Designing a minibinder against PTS transporter subunit EIIA

The target was PTS transporter subunit EIIA from Parvularcula.

Target sequence: MTKSLRGLIEPSRVLLDVPATCKRSVLERLADRAADSFGLPANEVHEKLQERERLGSTGVGSGIAIPHARVQVDHLQGLVMRLRQPVDFEAIDGKPVDIVFLLLAPEADNASHLKALSRVARTFRMPGVVQALRGAGDAEAAYAALVAESDQAAA

Starting binder: DDDEDEEDEELIERILALAKDVDEDVYYRAAIILLKFLMSRDDGDSEDAVDALIAAVREIIEESRSQ

All structures and binding outcomes here were predicted by computer, not measured.

1. The first design swapped D to L at position 8 and Y to Q at position 28. Predicted binding was about unchanged, so the starting binder remained the running best. L8 gave up a hydrogen bond to target S118 and a salt bridge to R122. Q28 kept only target R52 from the tyrosine's broad footprint, suggesting that the ring was dispensable.

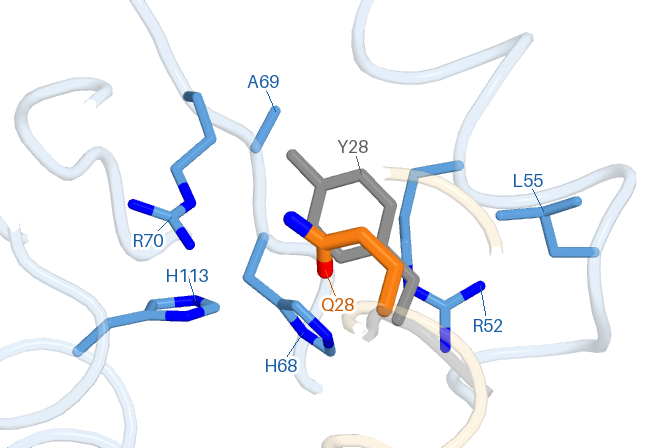
Y to Q at position 28 (old side chain gray, new orange), with target R52, L55 and H68 in blue. Each close-up shows one of several predicted models, with close polar atoms joined by dashes; the text follows the consensus of the predictions, so the two can differ.

2. Swapping L to T at position 16 and R to E at position 29 weakened predicted binding. In the binder's first helix, L16 had lain against target N110, A111 and L114, whereas the shorter threonine reached only A111. Position 29 had little contact to lose, making the lost leucine the likelier cause.

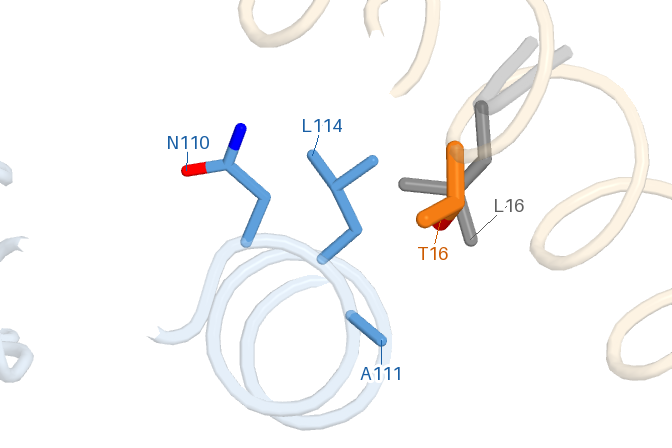
L to T at position 16, beside target N110, A111 and L114.

3. This design combined I to E at position 15, E to D at 24, D to A at 25 and Y to K at 28. Computed binding fell sharply. The old residues had met target L114, R70, L55 and the patch around H68. The new binder could not be placed reliably, so its contacts offered no explanation.

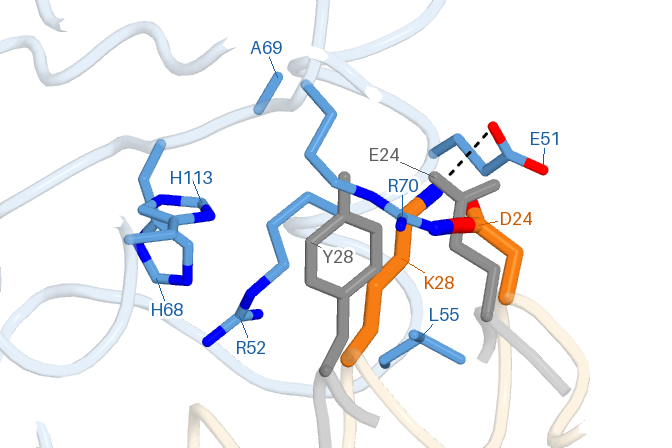
Y to K at position 28 and E to D at 24, near target R52, H68 and R70.

4. Together, E to D at position 13 and L to M at position 35 were predicted to be very damaging. Position 13 only grazed target K115 either way. In the binder's second helix, L35 had nestled against target V60, I66 and L117, and methionine lost V60. A poorer fit to this hydrophobic patch may have contributed.

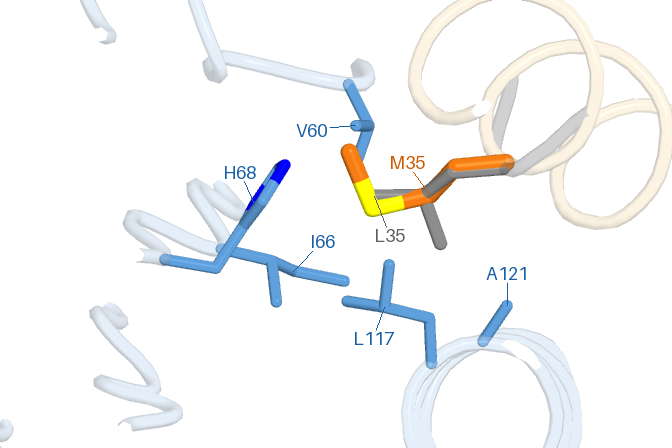
L to M at position 35, with target V60, I66 and L117.

5. With D to E at positions 5 and 8, L to N at 35 and R to M at 41, predicted binding was reduced. E8 kept its polar links and added a salt bridge to target R125, but N35 lost target V60 and I66. A small polar amide probably covered that patch poorly, though salt bridges from binder positions 4 and 5 to target R122 also disappeared.

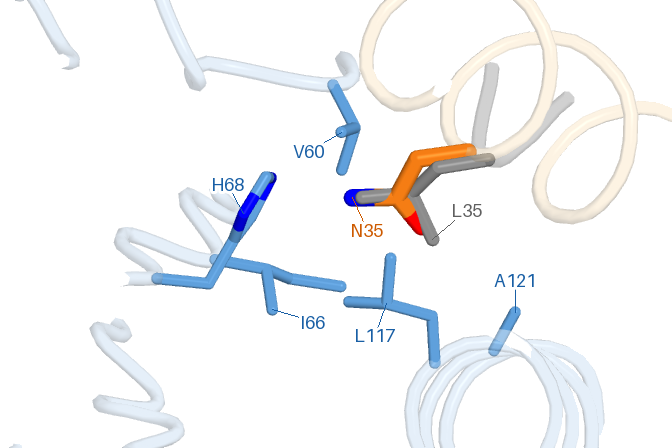
L to N at position 35, with target V60, I66 and L117.

6. Next came L to R at position 16 and L to Y at position 38, and predicted binding was much weaker. R16 lost target N110 and L114, as threonine had. Y38 reached target R122 but lost the backbone hydrogen bond to R125. Lost packing, the bulky ring or both could have been responsible.

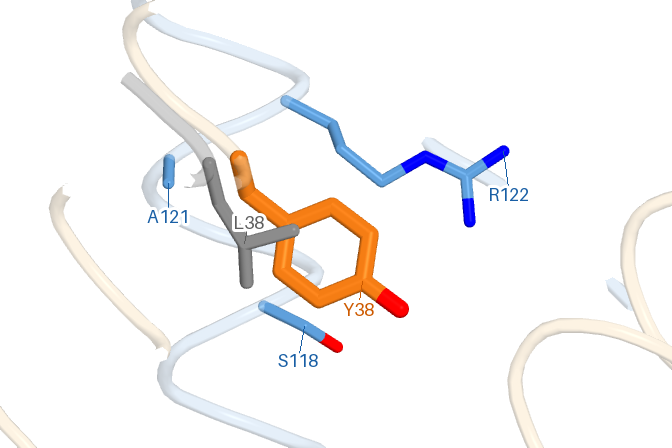
L to Y at position 38, near target S118, A121 and R122.

7. Swaps of L to G at position 16, E to D at 24, L to F at 38 and M to A at 39 were predicted to diminish binding greatly. Lacking a side chain, G16 scarcely met target A111 and L114. F38 lost the backbone bond to target R125, A39 retained only target V60, and D24 still paired with target R70. No single loss could take the blame.

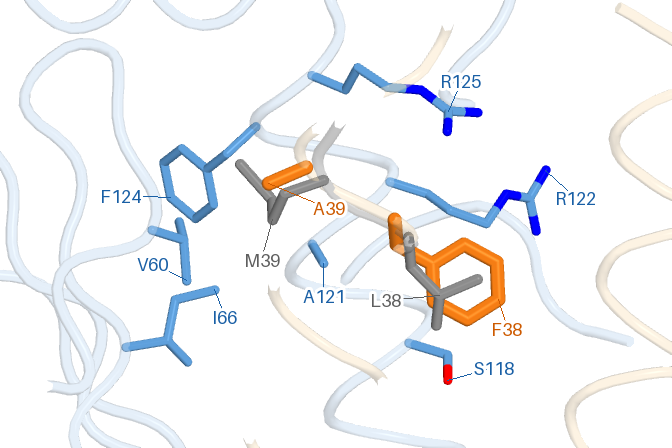
M to A at position 39 and L to F at 38, with target V60, S118, R122 and F124.

8. Changing A to T at position 19 and L to F at position 34 improved predicted binding, and this design became the running best. T19 made no lasting target contact, and F34 met target L114 just as leucine had. Nearby, binder L38 gained target A121 and binder M39 gained target R125. The larger ring may have settled the helix more snugly, although neither swap was tested alone.

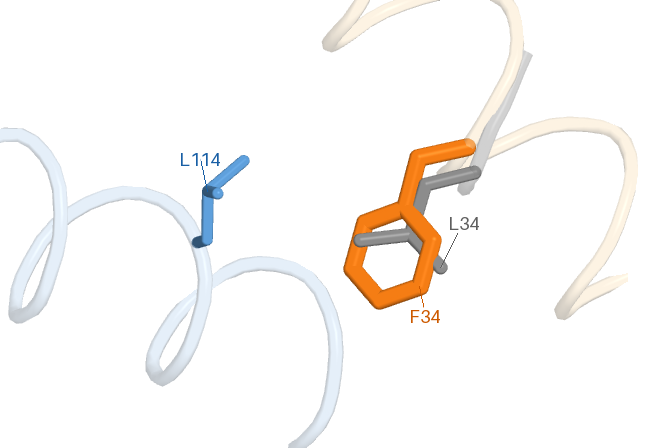
L to F at position 34, beside target L114.

9. The running best then received D to L at position 5, D to V at 8, K to E at 36 and R to H at 41. Computed binding hardly moved, and the swaps were dropped. Positions 5 and 8 lost their salt bridges to target R122, and position 36 its hydrogen bond to the target S57 backbone. H41 removed a like-charge pairing with target R125, perhaps compensating.

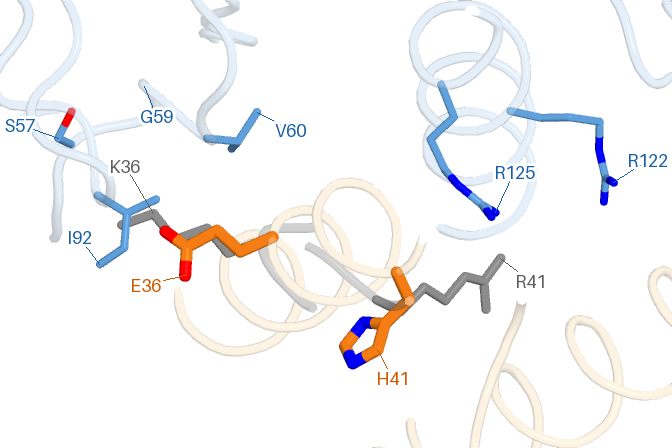
K to E at position 36 and R to H at 41, with target S57, I92 and R125.

10. The combination of E to R at position 4, A to L at 31, F to L at 34 and L to E at 35 was predicted to be tolerated, leaving the running best in place. R4 lost salt bridges to target R122 and R125. E35 traded the hydrophobic patch for a salt bridge to target R52 and a hydrogen bond to H68, while L31 filled in against target H68, H113, L114 and L117. These gains plausibly balanced the losses.

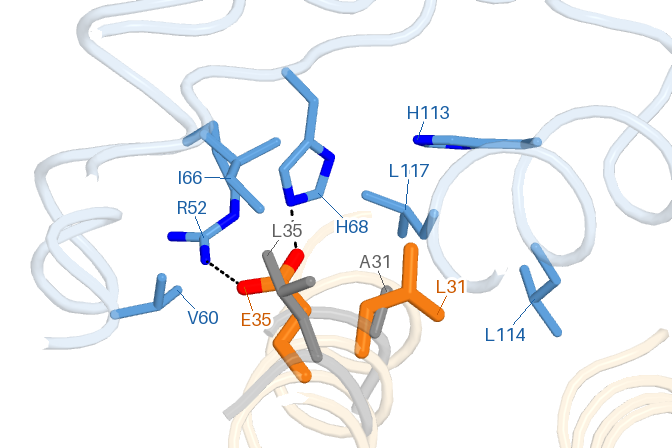
L to E at position 35 and A to L at 31, with target R52, H68 and L117.

11. After D to E at position 5, Y to L at 28, L to V at 38 and D to G at 43, computed binding went up, giving a new running best. E5 formed a salt bridge with target K3, and L28 kept target R52 and L55 while releasing H68. Unlike the aromatic residues tried there, V38 preserved the backbone bond to target R125, which binder G43 also brushed. A compact side chain may have suited position 38, but the gain belonged to the whole set.

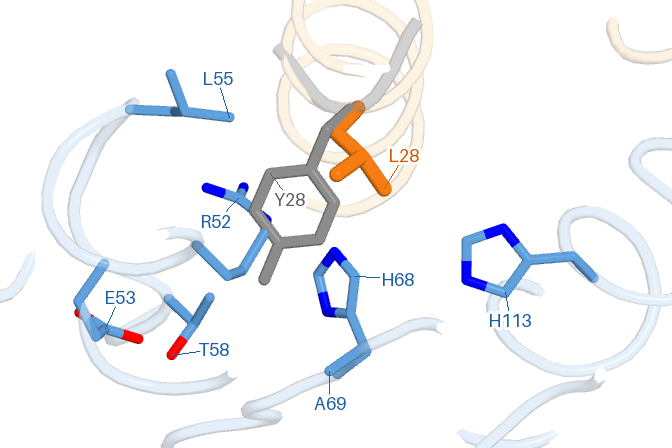
Y to L at position 28, near target R52, L55 and H68.

12. A design with D to K at position 2, D to E at 25, F to M at 34 and R to H at 41 had weaker predicted binding. Reversing the charge at position 2 broke its salt bridge to target K3, one possible cause. H41 kept its backbone bond to target R125 but no longer rested against it. E25 and M34 retained their partners, so any cost there was not evident from the contacts.

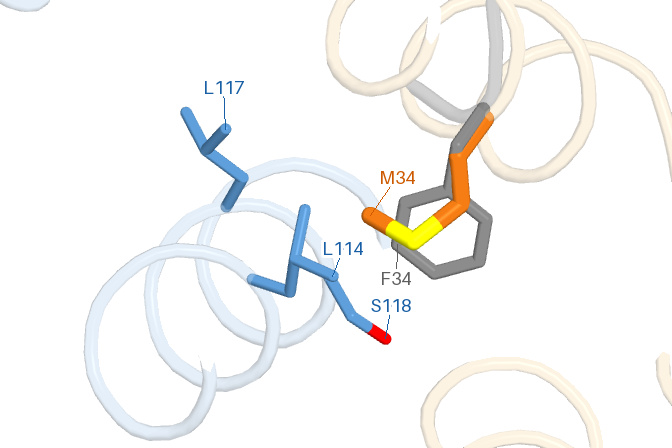
F to M at position 34, with target L114, L117 and S118.

13. Swapping E to D at position 24, Y to L at 27, R to K at 29 and F to K at 34 greatly reduced predicted binding. Y27 had sat among target R70, N110, H113 and L114, hydrogen bonding to H113 and the N110 backbone. Leucine, with neither ring nor hydroxyl, merely touched N110. K34 exchanged its contact with target L114 for a hydrogen bond to S118, so losing either aromatic residue may have mattered.

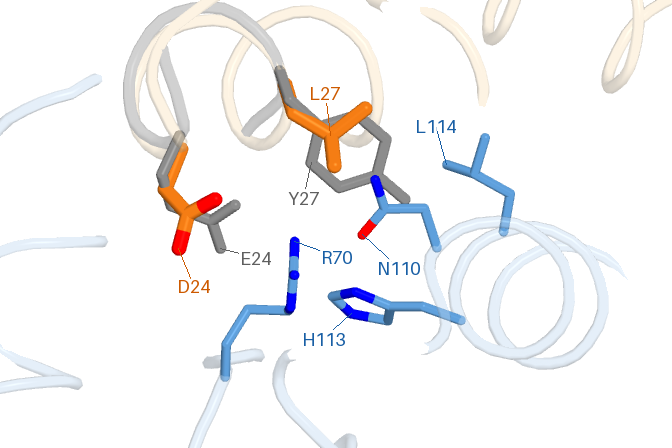
Y to L at position 27 and E to D at 24, with target R70, N110, H113 and L114.

14. Pairing Y to D at position 27 with L to I at position 28 sent computed binding down. I28 kept the same partners. D27 formed a salt bridge with target R70, but binder E24 lost its own, and the tyrosine's packing and hydrogen bonds vanished. A relocated charge pair apparently could not replace them.

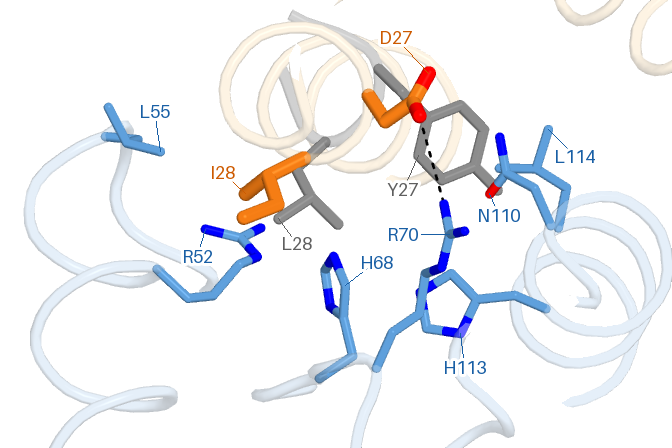
Y to D at position 27 and L to I at 28, with target R52, L55, R70 and H113.

15. With D to S at position 1, V to T at 26, R to K at 29 and S to P at 46, predicted binding was essentially unchanged, and none was kept. Positions 1, 26 and 46 had no stable hold on the target before or after. K29 leaned more closely on target L55, with no evident benefit.

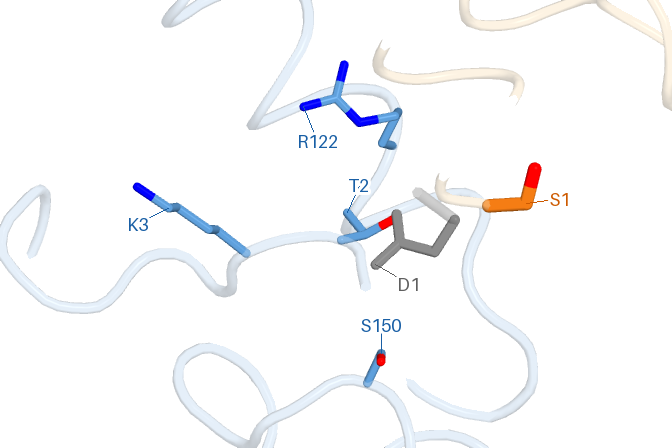
D to S at position 1, with target T2, K3 and R122.

16. Swaps of L to Q at position 28, I to L at 32, K to R at 36 and M to A at 39 were predicted to boost binding, and this became the running best. Q28 made a backbone hydrogen bond to target R52. L32 added target G56 and S57 to R52 and T58, perhaps because leucine's branching fitted that loop better. R36 kept lysine's partners. A39 again touched only target V60, suggesting that it alone had not caused the drop in design 7.

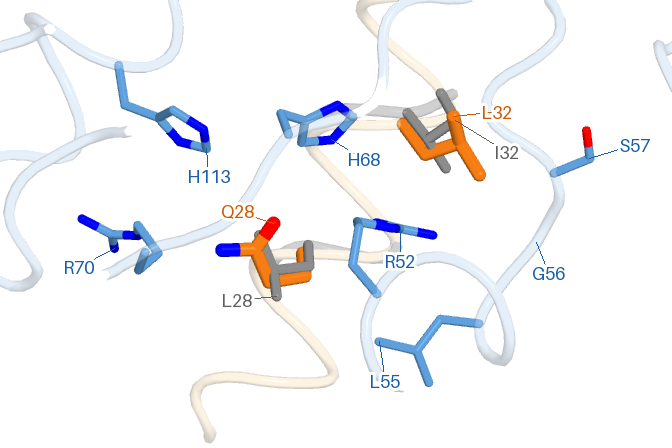
I to L at position 32 and L to Q at 28, with target R52, L55, G56 and S57.

17. Changing E to K at position 5, Q to L at 28, R to K at 36 and A to G at 39 weakened predicted binding. K5 lost target R122, as might be expected between positive charges, and G39 lost target V60. L28 and K36 had both served in an earlier running best, so positions 5 and 39 seemed likelier causes, although K36 here lost target I92.

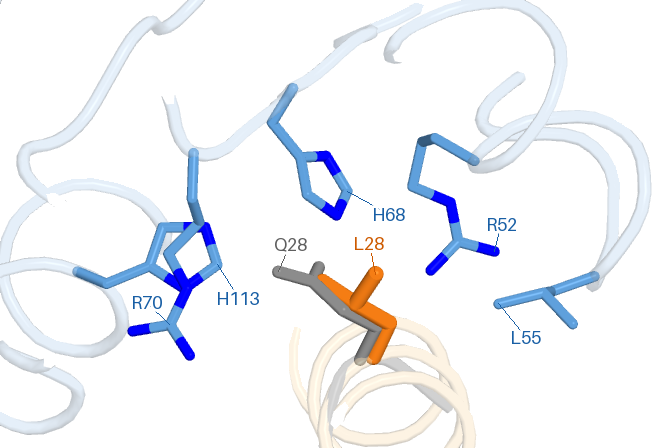
Q to L at position 28, near target R52, L55 and H68.

Design 16, which also carried the swaps from designs 8 and 11, was the best overall. Its interface was modelled with confidence, and its predicted binding was much stronger than the starting binder's.

Final binder: DDDEEEEDEELIERILALTKDVDEDVYQRAALIFLRFVASRDGGDSEDAVDALIAAVREIIEESRSQ

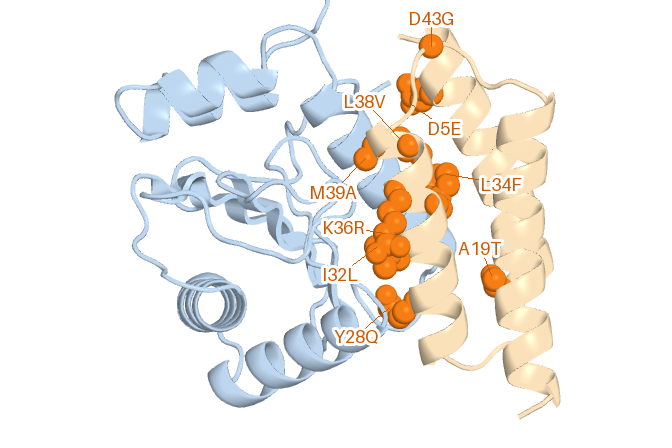
The final complex, with the target pale blue, the binder pale orange and side chains that differ from the start as orange spheres.

The predictions favored a hydrophobic core with polar links around it, though swaps always came in groups, so individual preferences were inferred. On the binder, I12, I15, L16 and F34 gathered around target L114, and Y27 supplied both a ring and hydrogen bonds at target N110 and H113. Binder L35 covered target V60, I66 and L117, while binder L32 followed the target loop from G56 to T58. Position 38 suited valine or leucine, and acidic residues at 2, 4, 8 and 24 faced target K3, R125, R122 and R70. Positions 8, 28 and 36 accepted varied side chains, and 39 could shrink to alanine.

The predictions went against designs with small or charged residues at 16, no tyrosine at 27, aromatic rings at 38, or methionine or asparagine at 35. Glutamate at 35 was tolerated in a design that also placed leucine at 31. Aspartate at 24, lysine at 2 or 5 and glycine at 39 also warranted caution, having appeared only in designs with weaker predicted binding.